Mutation trials on an antibody Fv against a Nudix hydrolase domain-containing protein

Target, a Nudix hydrolase domain-containing protein: MIHRRAVRALIITGERDVLLMRIRPPHGGDCFWIAPGGGIEDDETPEAALQRELAEELGLVDFAPGPAVWRRHHIFDWGGRRISQKEEYRIVRADRFDPVMADEAEAKVLDCFRWWPIVDLSGAVERLTPLSLASILESCLRDGAPRELPDEEVLID

Starting Fv: VH: EVQLVESGGGLVQPGRSLRLSCAASGFSLSIYFMHWVRQVPGKGLEWVSGIFDEDDETGYVKSVKGRFTISRDNAKNSLYLQMNSLRAEDTALYYCVKYSFNPDLGIDTLSWGQGTLVTVSS VL: DIQMTQSPSTLSASVGDRVTITCRASQSIGDNLAWYQQKPGKAPKFLIYKASSLARGTPSRFSGSGDGTEFSLTISSLQPDDFATYYCLEPLIDSLTFGQGTKVEIK

Predicted structure:
């Protein structure tokens, strides 16, 4: 089992929208929505990883990473190996912007970016990642960031 | 910017040893899967060895197993290939190769150094 | 162990020709096949991943197809910059399996 860490940004606006990325799976299957982010490199803090990843994926460089609000442990297969990835989700407050899609090769699986009204997430037809996204964001808007992180969400593929 | 710079190649006699080095910059080598790939001049590419988890699990092509040892030094951000009991058929250009993947986008890719030439000849 | 067999080994062509290179895997690899281009004295350059997806900067005259055990790389109209050796490859975390290569040279 190969272990990885990742960090993702829940980028929210004063208008209570969140930025998600629609993924079109390369092997077929239903599209789904994820938060931007990526792998944490060795000795890199989650905050530094977000700075690097959001610059690369969105062209977003001027932001302050907020606190961690959710954790997920995802176990999946890649490249002939079993991966155990521990992810944290951090609030990022920003004004609305137009994200820049990175390159033509990535466009095959990254369908689009969308600013979702947070109130609409609970009614989404397509799968949201993490599955608890609506409740996480509703709780953060109501009560602010949690003083203690909730129990880790476990997803095994 | 990702860069991989190989060194340590040269001309050696059969039965001798060499140690190849690969200095990595622009990323932390410790969280990526690293490989050595070789190419006999004018011929095809052959995977030689890989190192692919935090516990330094390693793999080797059959022809080098027991003679070559891949390792890394995370403090120096460097990958190594210790090559013992060298044979004429080990003559090749040796590339340091980084395997990267983005599971969200379903992409993997290889990043290559420039290579270092090893010539094993009497 | 998976073996990758490319054909032809060498291909002579003229600028403007349509060129097709094939790669056969000894057992199913799904769509996990990449194509690389290599010019003399240079490291291989990434062209295609997942059998058919163009890498960043790959000209649109390149296309890939296949699934399972049979794959192809097509150059729709060969350009002077395309005279090179092409490799198919199954990339795994713990090993890389290359085809023997196909040299595309000027007729």
């Amino acid at each position: 089992m190969i272990h990885r860490r990742a960090v993702r940004a829940l980028i929210i606006t004063g208008e209570r929208d969140v930025l998600l990325m629609r993924i079109r799976p390369p092997h077929g299957g239903d599209c789904f929505w994820i938060a931007p982010g990526g792998g944490i490199e060795d000795d890199e803090t989650p905050e530094a990883a977000l700075q690097r990843e959001l610059a690369e994926e969105l062209g977003l460089v001027d932001f302050a990473p907020g606190p961690a609000v959710w954790r997920r442990h995802h176990i999946f297969d890649w490249g002939g190996r079993r991966i155990s990835q521990k992810e944290e989700y951090r609030i990022v407050r920003a004004d609305r912007f137009d994200p820049v899609m990175a390159d033509e090769a990535e466009a095959k699986v990254l369908d689009c970016f969308r600013w979702w009204p947070i109130v609409d997430l609970s009614g989404a037809v397509e799968r949201l990642t993490p599955l608890s996204l609506a409740s996480i964001l509703e709780s953060c808007l109501r009560d602010g960031a949690p003083r203690e992180l909730p129990d880790e969400e476990v997803l095994i593929d | 910017e990702v860069q991989l710079v190989e060194s340590g190649g040269g001309l050696v006699q059969p039965g001798r040893s060499l140690r190849l080095s690969c200095a990595a910059s622009g990323f932390s080598l410790s969280i990526y899967f690293m490989h050595w790939v070789r190419q006999v001049p004018g011929k095809g590419l052959e995977w030689v060895s890989g190192i692919f988890d935090e516990d330094d699990e390693t793999g080797y092509v059959k022809s080098v197993k027991g003679r070559f040892t891949i390792s890394r030094d995370n403090a120096k951000n460097s990958l190594y290939l210790q090559m013992n009991s060298l044979r004429a058929e080990d003559t090749a250009l040796y590339y340091c190769v980084k395997y990267s993947f983005n599971p969200d986008l379903g992409i993997d890719t290889l990043s290559w150094g420039q290579g270092t030439l090893v010539t094993v000849s009497s | 162990d998976i073996q990758m067999t490319q054909s032809p080994s060498t291909l002579s062509a003229s600028v403007g020709d349509r060129v097709t290179i094939t790669c056969r895997a000894s057992q199913s690899i799904g769509d996990n096949l990449a194509w690389y281009q290599q010019k003399p004295g240079k490291a291989p350059k990434f062209l295609i991943y997942k059998a058919s997806s163009l890498a960043r900067g790959t000209p649109s005259r390149f296309s890939g197809s296949g699934d399972g055990t049979e794959f192809s790389l097509t150059i729709s109209s060969l350009q002077p910059d395309d005279f090179a050796t092409y490799y198919c490859l199954e990339p795994l975390i713990d090993s890389l399996t290359f085809g023997q290569g196909t040299k595309v040279e000027i007729k």

Numbering is sequential along each chain and follows no antibody scheme. Binder residues carry the label VH or VL, and unlabelled residues belong to the target. All structures and binding outcomes were computed, and none was measured.

The site had an aromatic patch at H74, F76 and W78, followed by a turn at G79 and G80 that led to R81. Other strands contributed the basic R4, R8 and R72 and the nonpolar I2, I23, I34 and I83. A helix spanning E104 to V109 and loops bearing P26, H27, E41, D42 and D157 also formed part of the surface.

In the starting model, CDR-H3 lay against F76 and W78 and reached R8 and the helix. CDR-H1 faced E41 and D42, while acidic side chains from CDR-H2 and CDR-L3 paired with R81. Each trial was made on the best design so far, called the template.

Trial 1 combined VH Y32F in CDR-H1 with VH F101H in CDR-H3. Benchmarked against the template, the variant ranked far lower for predicted binding. VH Y32 had rested against E41 and hydrogen bonded to it, and VH F101 had lain against R4 and W78. The variant could not be placed reliably on the target, so its contacts were unknown. Phenylalanine lacks the tyrosine hydroxyl, and histidine offers a smaller, more polar ring than phenylalanine. Either change could have been costly, and the trial did not separate them. Both were dropped.

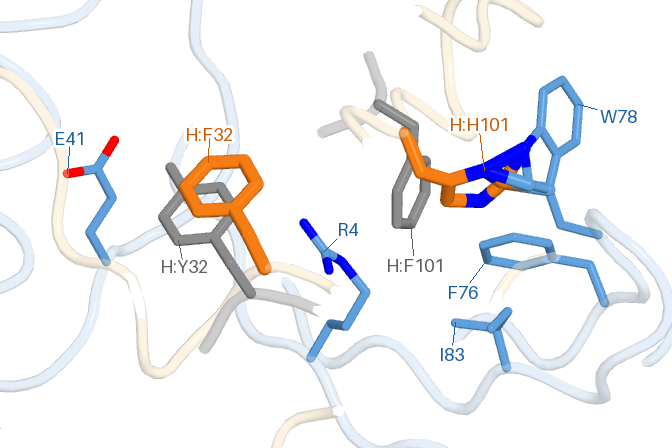
VH F101H and VH Y32F, with old side chains in gray, new ones in orange, and target residues R4, E41, F76, W78 and I83 in blue. Only one of the repeated predictions is pictured each time, with dashes for its possible hydrogen bonds; the description keeps to bonds found in a majority of the models.

Trial 2 paired VH E54Y in CDR-H2 with VL S53A in CDR-L2. The predicted outcome was essentially no change in affinity. VH E54 had touched the target's histidine H3, whereas the tyrosine lay against D42 and hydrogen bonded to it. VL S53 had lacked a steady partner, and the alanine met P26. Meanwhile VH S30 lost its hydrogen bond to D42, so the gains and losses may have cancelled. The starting design remained the template.

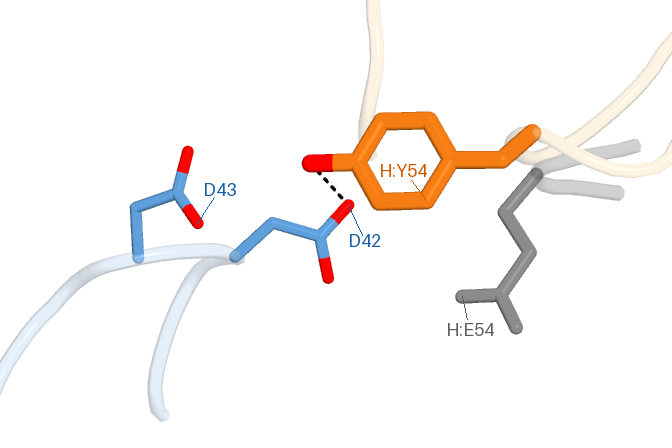
VH E54Y near D42 and D43, with the old binder laid onto the new pose.

Trial 3 introduced VH P103R in CDR-H3, and predicted binding moved upward. The proline had sat against R4, F76 and W78. The arginine left R4, kept F76 and W78, reached H74 and formed a salt bridge with D157. Its long side chain probably suited this spot because it could lie along aromatic rings and still deliver a positive charge to an acid.

Its neighbours also gained: VH F101 now touched F76 and I83, and VH D104 paired with R72. The hydrogen bond from VH S30 to D42 and the packing of VL D31 against H27 were lost. VH P103R was carried forward.

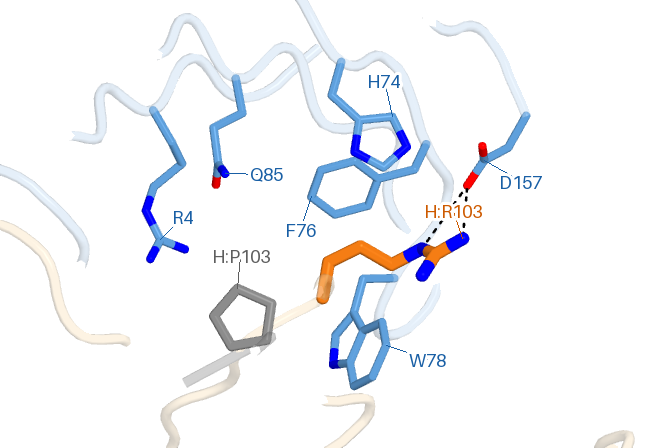
VH P103R with R4, H74, F76, W78, Q85 and D157.

Trial 4 made VH D108E in CDR-H3. Compared with the template, this variant ranked higher for predicted binding. The aspartate had rested against W78, and the glutamate, a methylene longer with the same charge, added a hydrogen bond to that contact. Elsewhere VL R56 gained a salt bridge with E104, while VH E54 left target residue H3 and a backbone hydrogen bond between VL K50 and H27 disappeared. The extra reach may have helped directly or by shifting how the Fv sat. VH D108E joined the template.

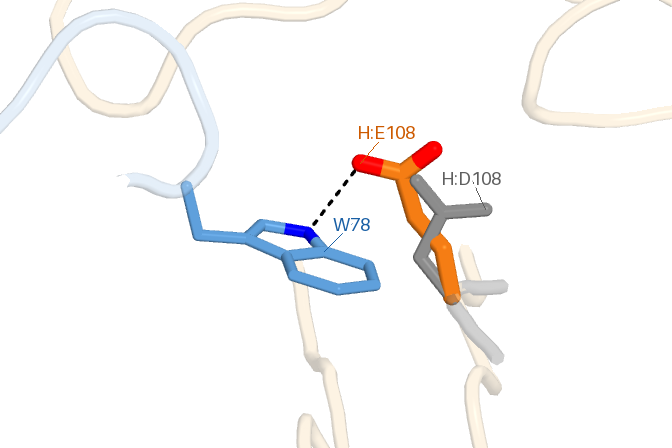
VH D108E beside W78.

Trial 5 combined VH I107L in CDR-H3 with VL L92F in CDR-L3. The prediction was a loss of affinity. VH I107 had fitted against A105, E106 and V109 on the helix, and the leucine kept A105 and E106 but missed V109. VL L92 had touched G79, and the phenylalanine extended to G80 as well. VH S30 regained its hydrogen bond to D42. Isoleucine's branching may have matched the helix better, or the ring may have been awkward at the glycine turn, but neither mutation was tested alone. Neither was kept.

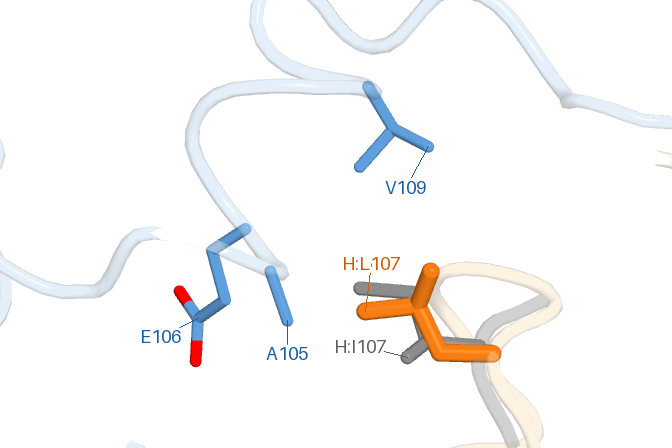
VH I107L with A105, E106 and V109.

Trial 6 brought together VH I31S in CDR-H1 and VH E54P in CDR-H2. The direction of modelled binding was upward. VH I31 had leaned on E41, and the serine kept that contact while hydrogen bonding to the backbone of D42. VH S30 also bonded to D42, and VH Y32 recovered its packing and hydrogen bond with E41. A small hydroxyl side chain plausibly suited this acidic loop better than a bulky nonpolar one.

VH position 54 had no stable contact before or after, although proline could have helped by restricting the shape of CDR-H2. The credit therefore stayed with the pair, and both entered the template.

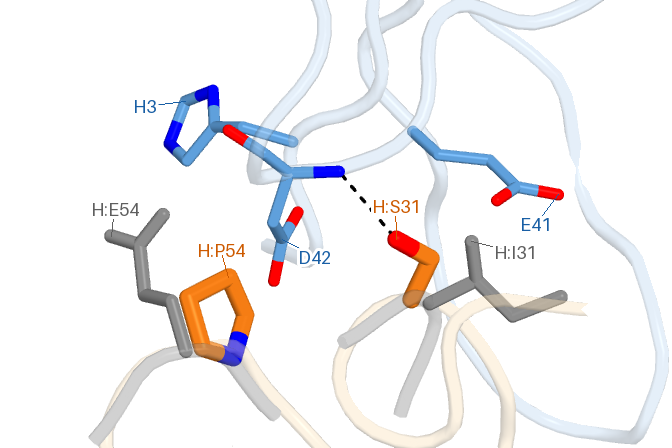
VH I31S and VH E54P with target residues H3, E41 and D42.

Trial 7 reversed a charge in CDR-H3 with VH R103D. Set against the template, the variant ranked lower for predicted binding. The aspartate still touched F76 and W78 and found a hydrogen bond to Q85, but it gave up the arginine's contact with H74 and salt bridge with D157. It also put a negative charge near E87. New packing between VH Y99 and W78 apparently did not make up for exchanging an attraction for a likely repulsion. The arginine stayed.

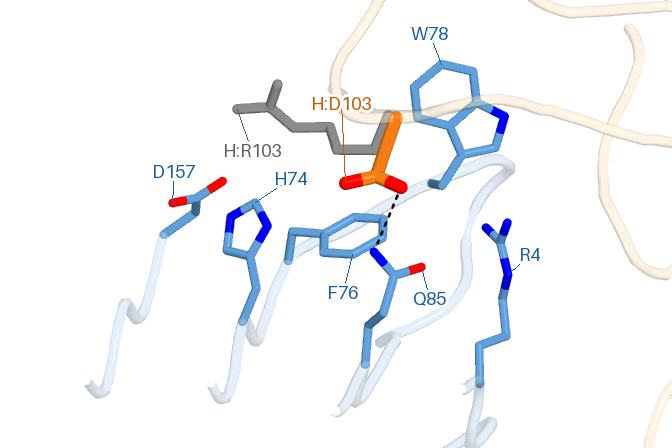
VH R103D with H74, F76, W78, Q85 and D157.

Trial 8 made VH D104I and VH I107T, both in CDR-H3. The predicted outcome was a large loss of affinity. VH D104 had formed salt bridges with R8 and R72 and touched I34, though it lay close to the like-charged E87. VH I107 had covered A105, E106 and V109. No trustworthy bound arrangement emerged for the variant. Removing the charge facing the arginines and shrinking the nonpolar surface facing the helix were both plausible causes, and their shares could not be told apart. The template was unchanged.

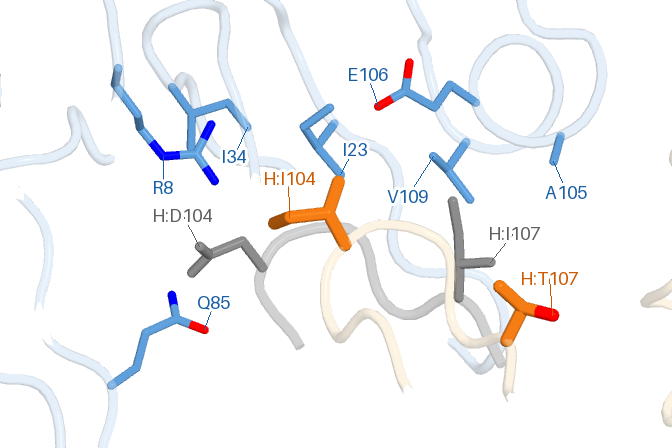
VH D104I and VH I107T with R8, I23, I34, Q85, A105, E106 and V109.

Trial 9 tested VH L105N in CDR-H3, and predicted binding went sharply downward. The leucine had nestled against I23 and E106. The asparagine left both and touched V109, while VL Y49 picked up P26. Since the two side chains are not far apart in size, the drop suggested that this position needed nonpolar surface. An amide is costly to take out of water unless it finds hydrogen bonds in return. The leucine was retained.

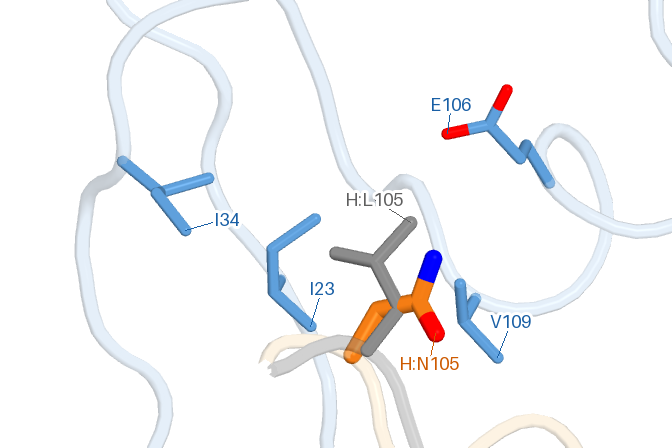
VH L105N with I23, I34, E106 and V109.

Trial 10 paired VH S31T in CDR-H1 with VH F101P in CDR-H3. Relative to the template, the variant ranked far lower for computed binding. VH S31 had engaged E41 and the backbone of D42. VH F101 had fitted among R4, F76, W78 and I83 and made a backbone hydrogen bond to R4. The variant's placement was too uncertain for new contacts to be read.

Proline lacks both an aromatic ring and a backbone NH, which made it the likelier cause, although the added methyl of threonine could not be cleared. As in trial 1, the loss of VH F101 was confounded with another change. Both mutations were discarded.

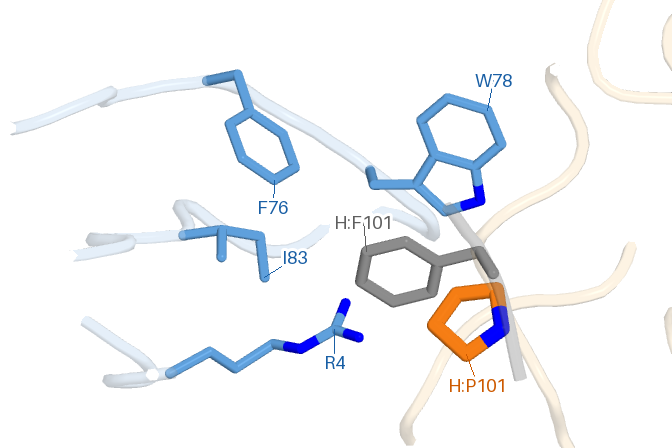
VH F101P with R4, F76, W78 and I83, the variant laid onto the earlier design's pose.

Trial 11 made VH D104L alone. A loss of affinity was predicted. The leucine kept the aspartate's contact with I34 and added F32, but could not form the salt bridges with R8 and R72. VH S31 gained a hydrogen bond to D42, and VL S53 lost its bond to the backbone of P26. Pairing with the arginines seemed to be worth more than extra nonpolar contact, even with E87 near the acid. The aspartate stayed.

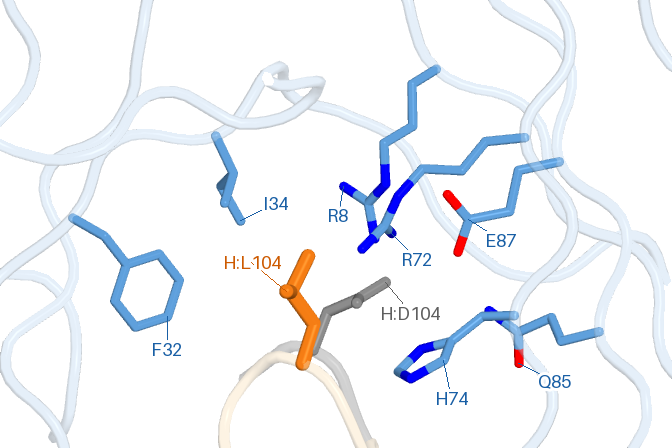
VH D104L with R8, F32, I34, R72 and E87.

Trial 12 introduced VH D53V in CDR-H2, and modelled binding shifted downward. The aspartate had formed a salt bridge with R81, whereas the valine only grazed I2. VH E108 regained a hydrogen bond to W78 that had lapsed in the template. Although VH E57 and VL D94 also paired with R81 in the template, the result suggested that VH D53 was not redundant. The mutation was dropped.

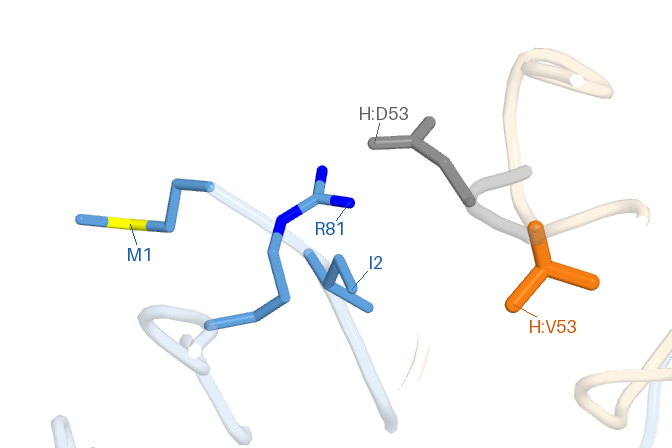
VH D53V with M1, I2 and R81.

Trial 13 restored a starting residue with VH E108D. Benchmarked against the template, it ranked lower for predicted binding. By this stage the glutamate made only glancing contact with W78, and the aspartate actually packed against it, so the local contacts did not explain the result. Elsewhere VH I107 came away from E106 and V109 and VL S53 lost a hydrogen bond to H27, while VL Y49 met P26 and VL R56 met K108. Together with trial 4, this favored glutamate, perhaps through the seating of neighbouring residues. VH E108 was kept.

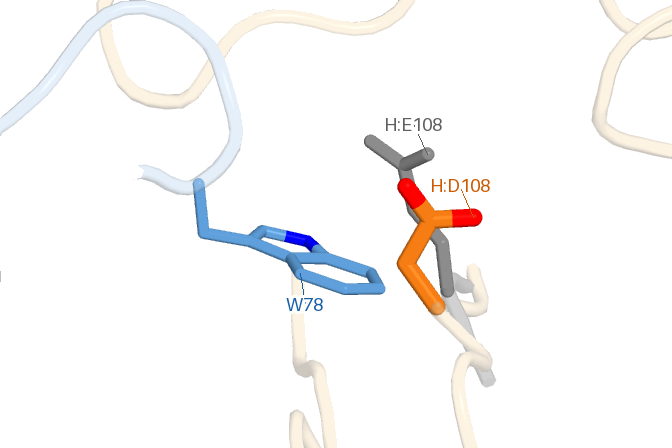
VH E108D beside W78.

Trial 14 was another reversion, VH R103P. The expected outcome from the model was a loss of affinity. The proline touched R4, F76 and W78, without the arginine's reach to H74 and D157. VH F101 lost F76 and I83, and VH D104 lost R72, undoing the gains of trial 3. New hydrogen bonds from VH N102 to E106 and from VH D104 to Q85, with packing of VH D104 against R8, did not compensate. The arginine appeared to help position its neighbours, and it remained in the template.

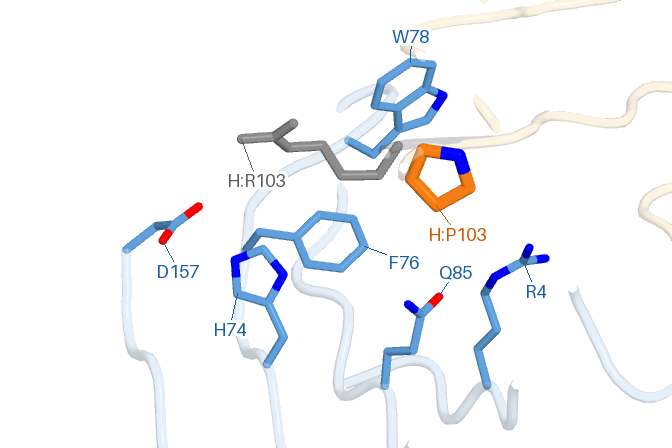
VH R103P with R4, H74, F76, W78, Q85 and D157.

Trial 15 tested VH F52Q in CDR-H2, and predicted binding showed no clear movement. The phenylalanine had lain against R81, and the glutamine found no lasting partner. The ring's contact therefore seemed to contribute little. With no gain to carry forward, the template kept VH F52.

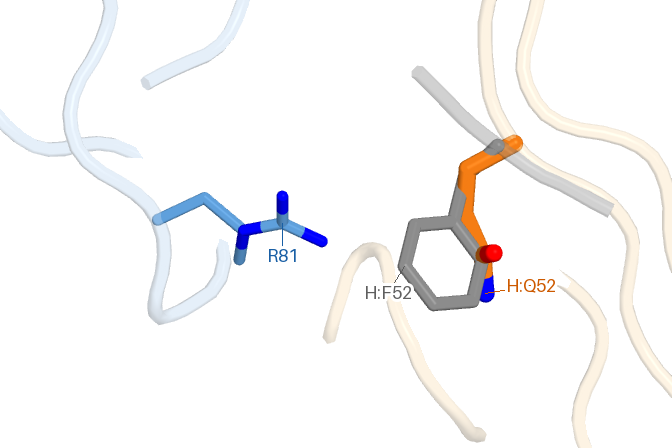
VH F52Q near R81.

Trial 16 made VH E57W in CDR-H2. Compared with the template, the variant ranked far lower for predicted binding. The glutamate had formed a salt bridge with R81. The tryptophan made no consistent contact with the target, although VH F52 gained one with I2. Losing the charge pair was the simplest explanation, and the bulk of the indole may have added to the cost. Alongside trials 12 and 15, this suggested that acids served R81 better than aromatic rings did. The glutamate stayed.

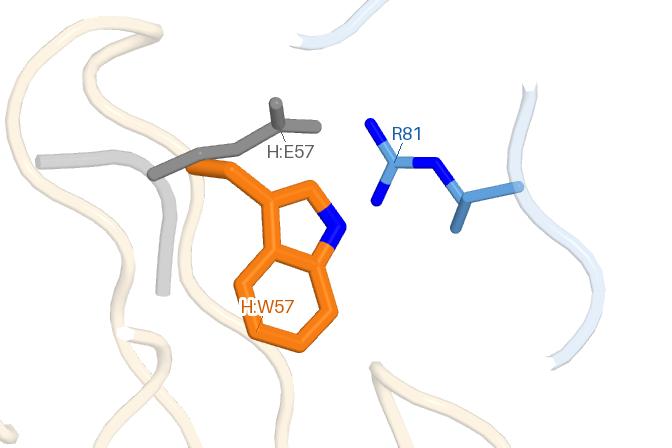
VH E57W near R81.

The best design overall was the template established in trial 6, carrying VH I31S, VH E54P, VH P103R and VH D108E with VL unchanged. It ranked far above the starting Fv for predicted binding, and its interface was modelled with confidence.

Final Fv: VH: EVQLVESGGGLVQPGRSLRLSCAASGFSLSSYFMHWVRQVPGKGLEWVSGIFDPDDETGYVKSVKGRFTISRDNAKNSLYLQMNSLRAEDTALYYCVKYSFNRDLGIETLSWGQGTLVTVSS VL: DIQMTQSPSTLSASVGDRVTITCRASQSIGDNLAWYQQKPGKAPKFLIYKASSLARGTPSRFSGSGDGTEFSLTISSLQPDDFATYYCLEPLIDSLTFGQGTKVEIK

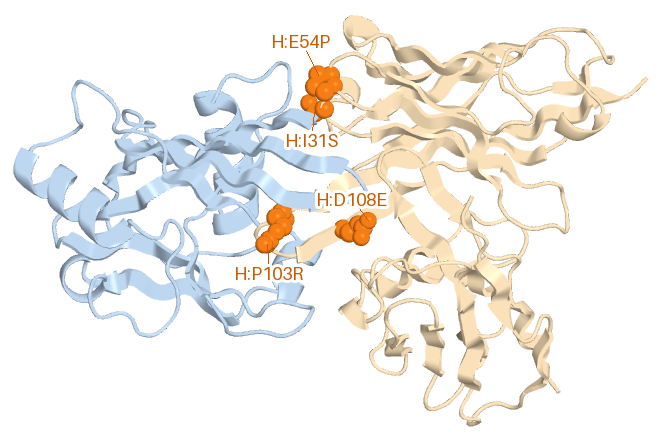
The whole final complex, with the target in pale blue, the binder in pale orange and the side chains that differ from the start as orange spheres.

The predictions favored an interface carried by CDR-H3. Single mutations supported a long, positive arginine at VH 103 to span the aromatic patch and reach D157, an acid at VH 104 for R8 and R72, a nonpolar leucine at VH 105 against I23 and E106, and glutamate over aspartate at VH 108. In CDR-H2 they supported acids at VH 53 and VH 57 for R81, while the ring at VH 52 appeared dispensable.

Paired mutations gave less certain support to phenylalanine at VH 101, isoleucine at VH 107, and serine at VH 31 with tyrosine at VH 32 along the E41 and D42 loop. The changes to avoid, according to the predictions, were replacing arginine-facing acids with hydrophobic residues, putting an acid or proline at VH 103, and making VH 105 polar.